The target is thioredoxin from Alicyclobacillaceae: MEEIRTSDRYREAVQSGRVVVEFYATWCPDCRRIEPYLGEWEEKYRGQFTLIRVNRDEVPELAEELQILGIPTFLVYDQGREVKRLFSRDAKSKEQVEQFLDKAYA

The starting binder is a nanobody (VHH): QVQLVESGGALVQPGGSLRLSCAASGFTFSDLFMRWYRQAPGKEREWVAGINDDGSFTSYEDSVEGRFTISRDDARNTVYLQMNSLKPEDTAVYYCAAAEKETEMPGRDYWGQGTQVTVSS

The site on the target combines helix residues Pro29, Asp30, Arg32 and Arg33 with loops carrying Trp27, Arg56, Asp57, Leu69 to Pro72, Ser88, Arg89 and Lys92. Numbering runs sequentially along each chain and follows no antibody scheme.

Binding has not been measured: every structure and outcome here is a computed prediction. Each mutant is made by editing the running best binder, and replaces it only by coming out ahead.

## Mutant 1: position 51

Binder Ile51, in CDR2, only grazes target Pro29. What does p.Ile51Arg do?

Prediction: The mutant underperforms badly in silico and has no reliable placement on the target. Since isoleucine makes so little contact, the long, charged arginine may be disturbing the nanobody's own packing.

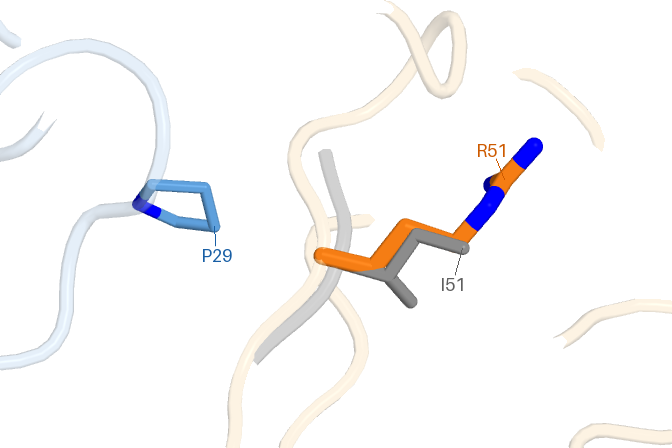
Edit p.Ile51Arg overlaid on the earlier pose near target Pro29, with the old side chain gray, the new one orange and target residues blue. These views use one predicted model apiece and draw its polar contacts as dashes; the text counts only contacts that most of the models share.

## Mutant 2: position 99

Binder Ala99, in CDR3, rests against target Trp27. Does adding a hydroxyl with p.Ala99Ser matter?

Prediction: Predicted affinity is essentially unchanged, so alanine stays. Serine also lies against Trp27, and the two small side chains seem interchangeable in this setting.

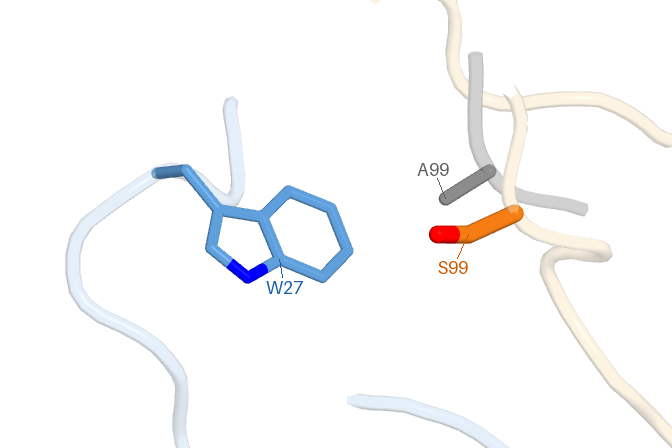
Edit p.Ala99Ser beside target Trp27.

## Mutant 3: positions 33 and 104

Binder Phe33, in CDR1, covers target Trp27, Cys28, Pro29 and Asp30, while Glu104, in CDR3, brushes target Leu69. What follows from p.Phe33Asp with p.Glu104Tyr?

Prediction: The pair comes out ahead and becomes the running best. Asp33 keeps the contact with target Pro29, despite the like charge of Asp30 nearby, and Tyr104 settles against target Leu69. Elsewhere, binder Asp31 gains a salt bridge to target Arg89, and binder Lys101 a hydrogen bond to the target's Ile71 backbone. Binder Thr103 loses its backbone bond to target Leu69, and binder Pro106 leaves target Arg56. The loops may be seating more favorably, but neither edit can take sole credit.

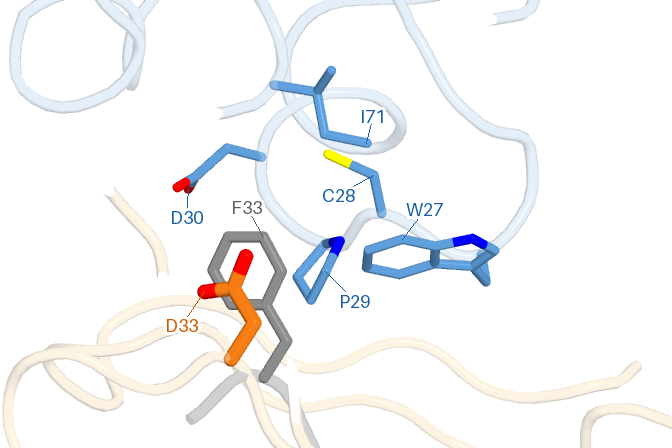
Edit p.Phe33Asp with target Trp27, Cys28, Pro29, Asp30 and Ile71.

## Mutant 4: position 104

Binder Tyr104 now leans on target Leu69. What happens when p.Tyr104Val removes the ring?

Prediction: The two designs come out level, and tyrosine stays. Valine hardly reaches Leu69, which suggests that the ring's packing contributes little.

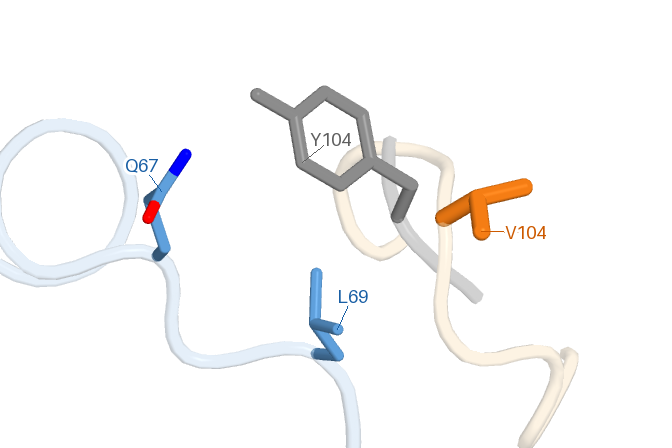
Edit p.Tyr104Val near target Gln67 and Leu69.

## Mutant 5: positions 30 and 52

Binder Ser30 has no lasting target contact, whereas Asn52, in CDR2, sits against target Pro29 and Asp30 and hydrogen-bonds to the latter. How do p.Ser30Glu and p.Asn52Arg fare together?

Prediction: They are expected to hurt greatly, and no dependable complex emerges. Arginine may be too long for asparagine's niche, though the glutamate could share the blame.

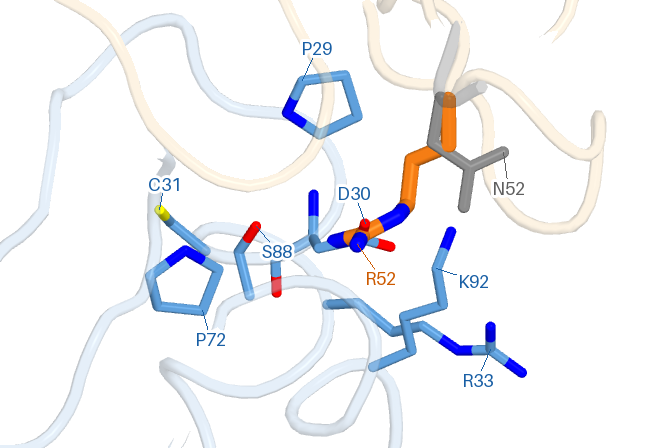
Edit p.Asn52Arg overlaid on the earlier pose, among target residues including Pro29, Asp30, Arg33 and Lys92.

## Mutant 6: position 101

Binder Lys101, in CDR3, forms a salt bridge with target Asp30 and hydrogen bonds with target Ile71 and Ser88, but lies near the target's positive Lys92. What is the effect of p.Lys101Val?

Prediction: Predicted affinity decreases sharply, and the binder's placement becomes uncertain. Short, nonpolar valine cannot supply lysine's charged tip, whose bonds probably outweigh any repulsion from Lys92.

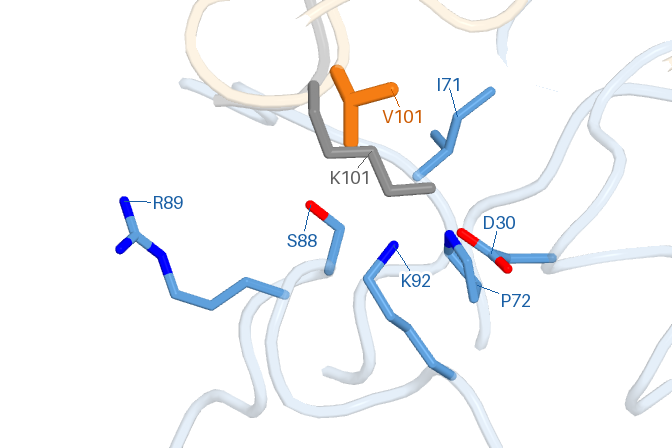
Edit p.Lys101Val with target Asp30, Ile71, Pro72, Ser88, Arg89 and Lys92.

## Mutant 7: position 99

Binder Ala99 still touches target Trp27. What does p.Ala99Ser do now that the binder carries Asp33 and Tyr104?

Prediction: This time it outperforms the running best in silico and is carried forward. Serine keeps the Trp27 contact, and binder Asp109 moves near the like-charged target Asp57. Neither explains the gain, but the edit's value evidently depends on the surrounding sequence.

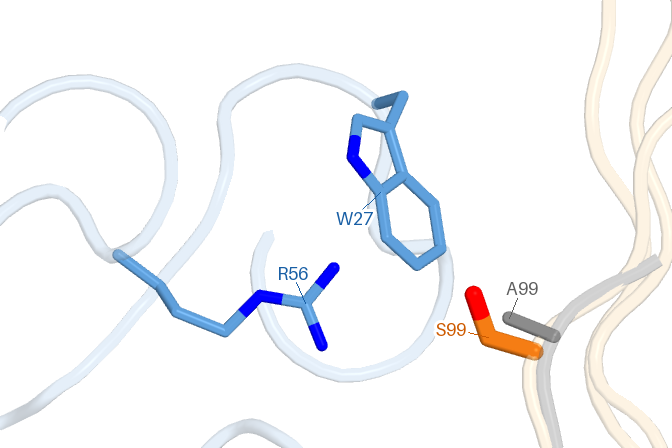
Edit p.Ala99Ser with target Trp27 and Arg56.

## Mutant 8: position 52

Binder Asn52 touches target Pro29 and hydrogen-bonds to target Asp30. What if p.Asn52Asp keeps the shape and adds a charge?

Prediction: The mutant comes out far behind. Aspartate still touches Pro29 and gains salt bridges to target Arg33 and Lys92, but it faces Asp30 with a like charge and no hydrogen to donate. That exchange appears to cost more than the bridges return.

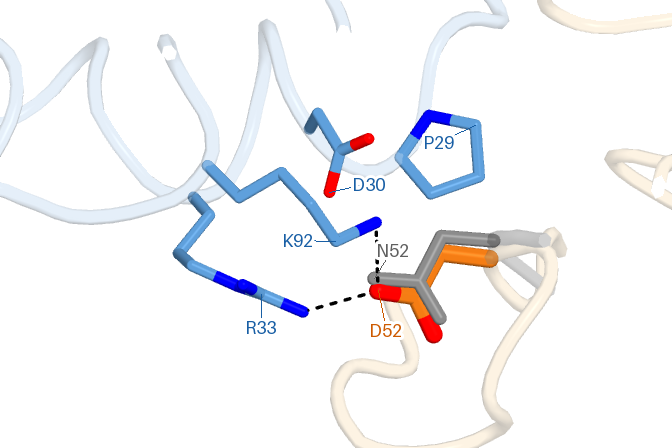
Edit p.Asn52Asp among target Pro29, Asp30, Arg33 and Lys92.

## Mutant 9: positions 35 and 99

Binder Arg35 and Ser99 both lie against target Trp27. How does it respond to two aromatic neighbors, from p.Arg35Trp and p.Ser99Phe?

Prediction: The pair underperforms in silico. Both rings contact Trp27, and Phe99 also reaches target Arg56 and Gly70. Crowding or the loss of arginine's charge may outweigh the added contact, and the two edits cannot be separated here.

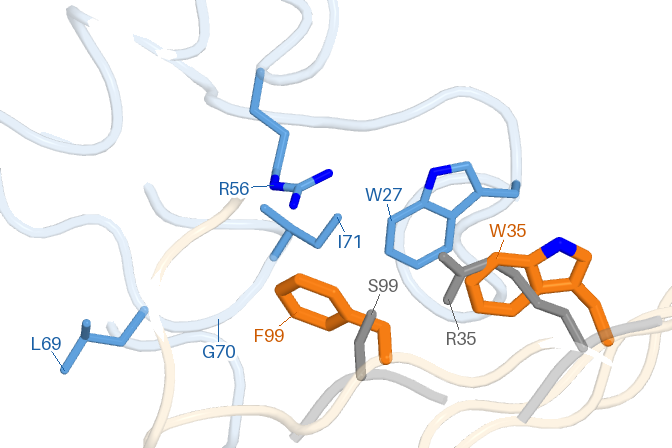
Edits p.Arg35Trp and p.Ser99Phe with target Trp27, Arg56, Leu69, Gly70 and Ile71.

## Mutant 10: positions 53 and 108

Binder Asp53, in CDR2, forms a salt bridge with target Lys92 while lying near target Asp30. Binder Arg108 has no regular target partner. What comes of p.Asp53Arg with p.Arg108Gln?

Prediction: Expected affinity decreases steeply, leaving no convincing bound arrangement. Reversing the charge opposite Lys92 is the likelier cause, although that edit is not tested alone.

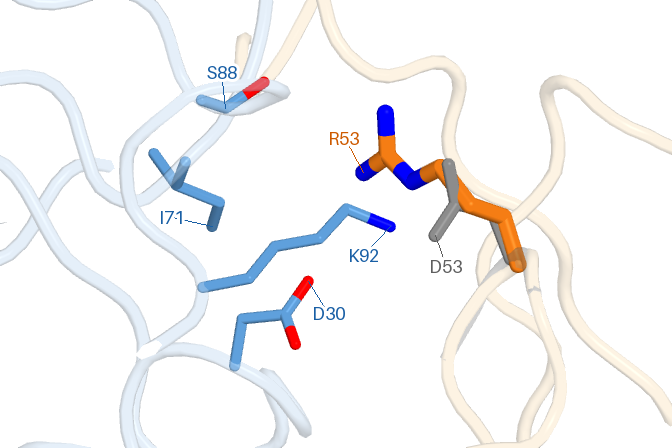
Edit p.Asp53Arg overlaid on the earlier pose, with target Asp30, Ile71, Ser88 and Lys92.

## Mutant 11: positions 57 and 99

Binder Phe57, in CDR2, spans target Pro29, Arg32 and Arg33, and binder Ser99 meets target Trp27. Where do p.Phe57Val and p.Ser99Lys leave the design?

Prediction: It falls far behind and cannot be placed with confidence. Valine may be too small to cover the helix, lysine too long to fit beside Trp27, or both.

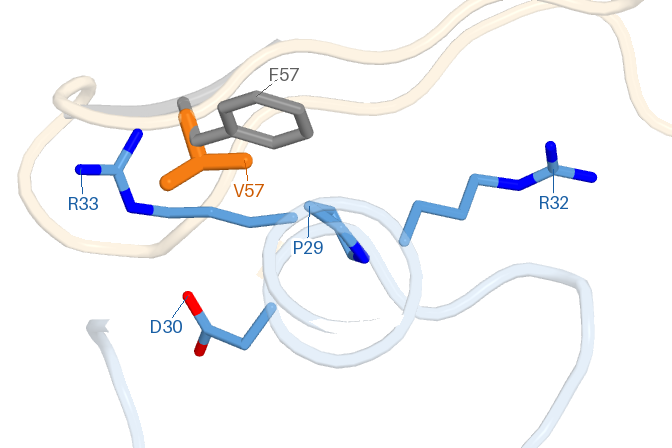
Edit p.Phe57Val with target Pro29, Asp30, Arg32 and Arg33.

## Mutant 12: position 54

Binder Asp54, in CDR2, also pairs with target Lys92. What does a large ring, from p.Asp54Trp, do here?

Prediction: The edit is expected to hurt severely. Tryptophan lies against Lys92, but this packing seems a poor substitute for the salt bridge.

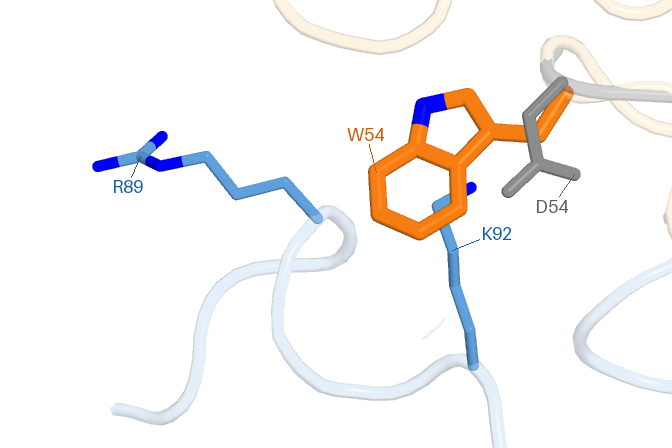
Edit p.Asp54Trp near target Arg89 and Lys92.

## Mutant 13: position 52

Binder Asn52 offers packing to target Pro29 and Asp30, plus a hydrogen bond to Asp30. How does p.Asn52Pro compare?

Prediction: It underperforms by a wide margin in silico. Proline retains only the Pro29 contact. Binder Phe57 slips off Pro29, binder Asp54 approaches target Asp30, and binder Asp109 loses a salt bridge to target Arg56. Proline donates no hydrogen bond and may also distort CDR2.

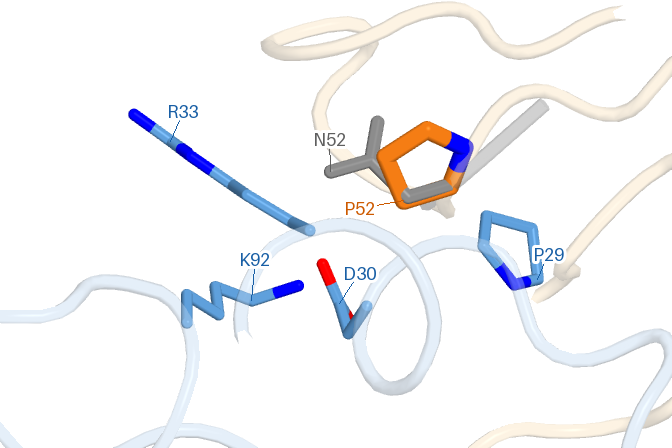
Edit p.Asn52Pro with target Pro29, Asp30, Arg33 and Lys92.

## Mutant 14: positions 53 and 57

Binder Asp53 pairs with target Lys92, and binder Phe57 covers target Pro29, Arg32 and Arg33. What happens with p.Asp53Phe and p.Phe57Tyr?

Prediction: Modelled affinity decreases greatly, with no trustworthy pose. Losing the salt bridge is a plausible cause, but tyrosine's extra hydroxyl may also contribute.

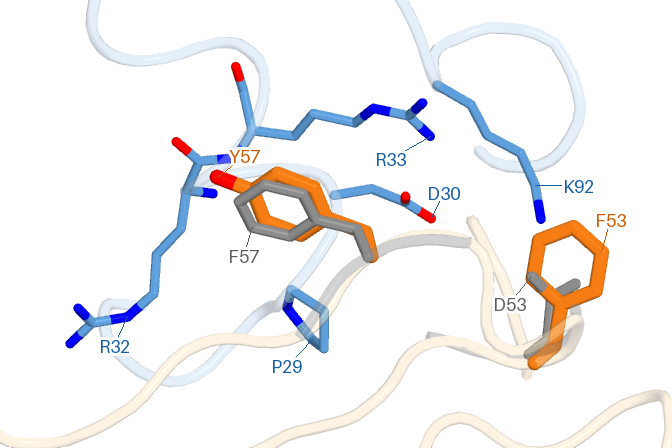
Edits p.Asp53Phe and p.Phe57Tyr overlaid on the earlier pose, with target Pro29, Asp30, Arg32, Arg33 and Lys92.

## Mutant 15: position 35

Binder Arg35, in CDR1, flanks target Trp27. What does p.Arg35Tyr do on its own?

Prediction: The mutant finishes far behind the running best. Tyrosine still meets Trp27, but binder Glu102 loses a hydrogen bond to the target's Ser88 backbone. Arginine's flexibility and positive charge may suit a tryptophan neighbor better than a rigid ring does, consistent with mutant 9.

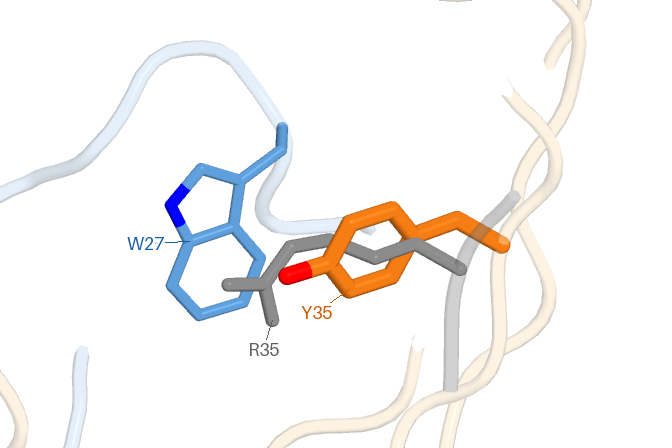
Edit p.Arg35Tyr beside target Trp27.

## Mutant 16: positions 52 and 99

Binder Asn52 bonds to target Asp30, and binder Ser99 abuts target Trp27. What if both grow longer, through p.Asn52Met and p.Ser99Gln?

Prediction: The combination is expected to hurt badly, and the pose is left in doubt. Methionine cannot replace asparagine's hydrogen bond, and glutamine may crowd Trp27. Either could be responsible.

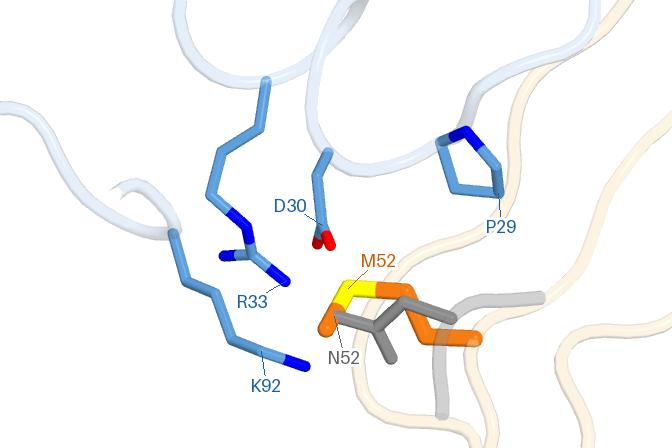
Edit p.Asn52Met with target Pro29, Asp30, Arg33 and Lys92.

## Mutant 17: position 53

Binder Asp53 sits near both the target's positive Lys92 and its negative Asp30. Which way does p.Asp53Tyr tip the balance?

Prediction: Predicted affinity decreases heavily, and no well-defined complex results. Every replacement tried here removes the acid and accompanies a large loss, suggesting that the Lys92 bridge matters, though each also adds bulk.

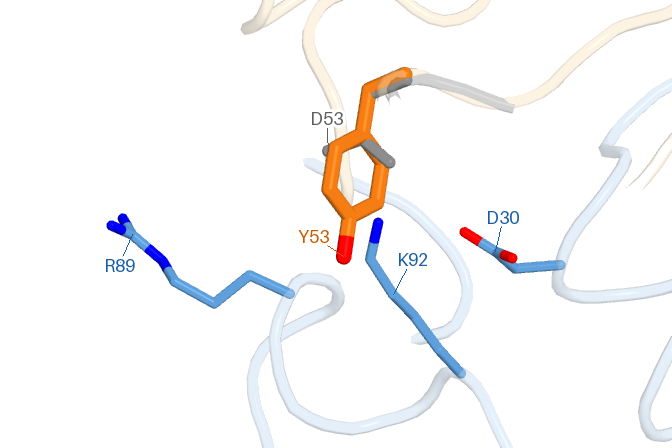
Edit p.Asp53Tyr overlaid on the earlier pose, with target Asp30, Arg89 and Lys92.

## Mutant 18: positions 106 and 109

In CDR3, binder Pro106 has no persistent target contact, while Asp109 forms a salt bridge with target Arg56, close to target Asp57. What do p.Pro106Gly and p.Asp109Glu change?

Prediction: Together they strongly underperform in silico. Gly106 skims target Arg56, Ile68 and Leu69. Glu109 trades the bridge for a hydrogen bond to target Trp27 and stays near Asp57, while binder Glu102 loses its bond to target Ser88. The lost bonds or a looser loop could account for the drop.

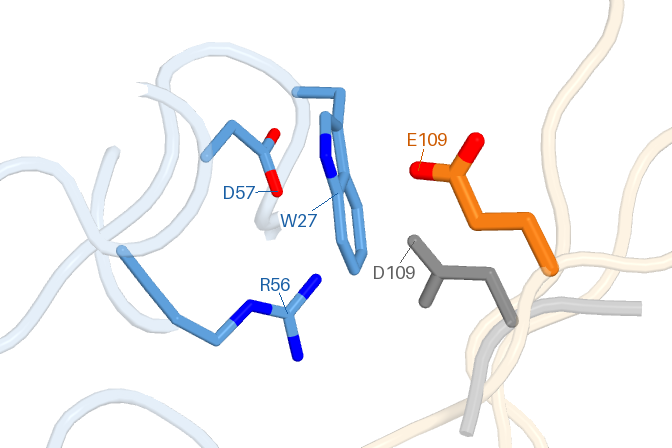
Edit p.Asp109Glu with target Trp27, Arg56 and Asp57.

## Mutant 19: position 100

Binder Glu100, in CDR3, makes only glancing contact with target Leu69 and Gly70. What happens when p.Glu100Gly removes its side chain?

Prediction: The edit is expected to help and joins the running best. Glycine touches the same residues just as lightly, so contacts do not explain the gain. A freer backbone may help seat the binder's neighboring Lys101.

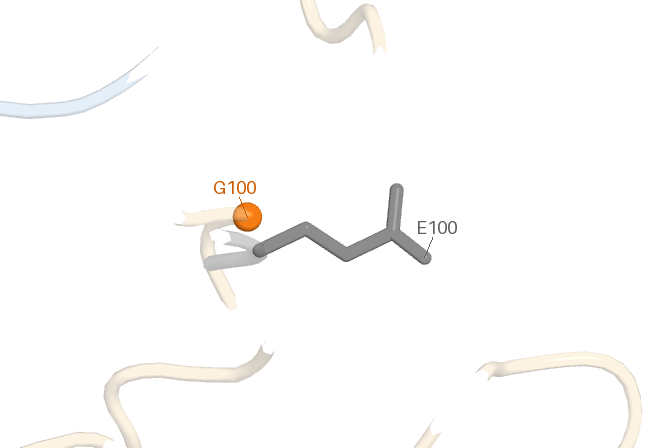
Edit p.Glu100Gly, with no target residue close enough to be drawn.

## What this target wants

The overall best carries p.Phe33Asp, p.Ala99Ser, p.Glu100Gly and p.Glu104Tyr. It comes out far ahead of the start in the prediction, with a confidently modelled interface.

Its sequence is: QVQLVESGGALVQPGGSLRLSCAASGFTFSDLDMRWYRQAPGKEREWVAGINDDGSFTSYEDSVEGRFTISRDDARNTVYLQMNSLKPEDTAVYYCAASGKETYMPGRDYWGQGTQVTVSS

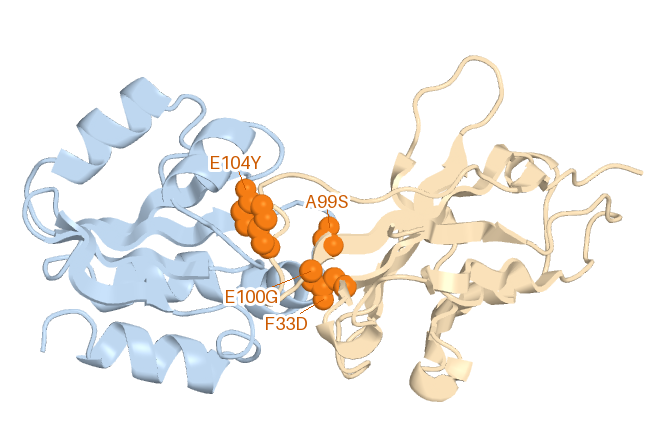
The whole final complex, with the target pale blue, the binder pale orange and side chains that differ from the start as orange spheres.

The predictions favor closely matched polar side chains around target Asp30 and Lys92. On the binder, Asn52 donates a hydrogen bond to Asp30, and Lys101 supplies a positive charge while also bonding to the target's loops. Aspartate is favored at binder positions 53 and 54, facing Lys92, although only Asp53 retains that salt bridge in the final model.

Beside target Trp27, the predictions favor arginine at binder position 35 and a small residue at 99, with serine preferred once Asp33 and Tyr104 are present. Binder Phe57 covers the target helix and binder Asp109 pairs with target Arg56. Both look worth keeping, though they are changed only in double mutants. Binder Glu102, never edited, pairs with target Arg89. Glycine suits binder position 100, while 104 accepts tyrosine or valine.

The predictions argue against arginine at binder position 51, any tested replacement of Asn52, valine at 101, bulky residues in place of the CDR2 aspartates, and aromatic rings at 35. Added contacts elsewhere are not expected to make up for losing the polar bonds to target Asp30 and Lys92.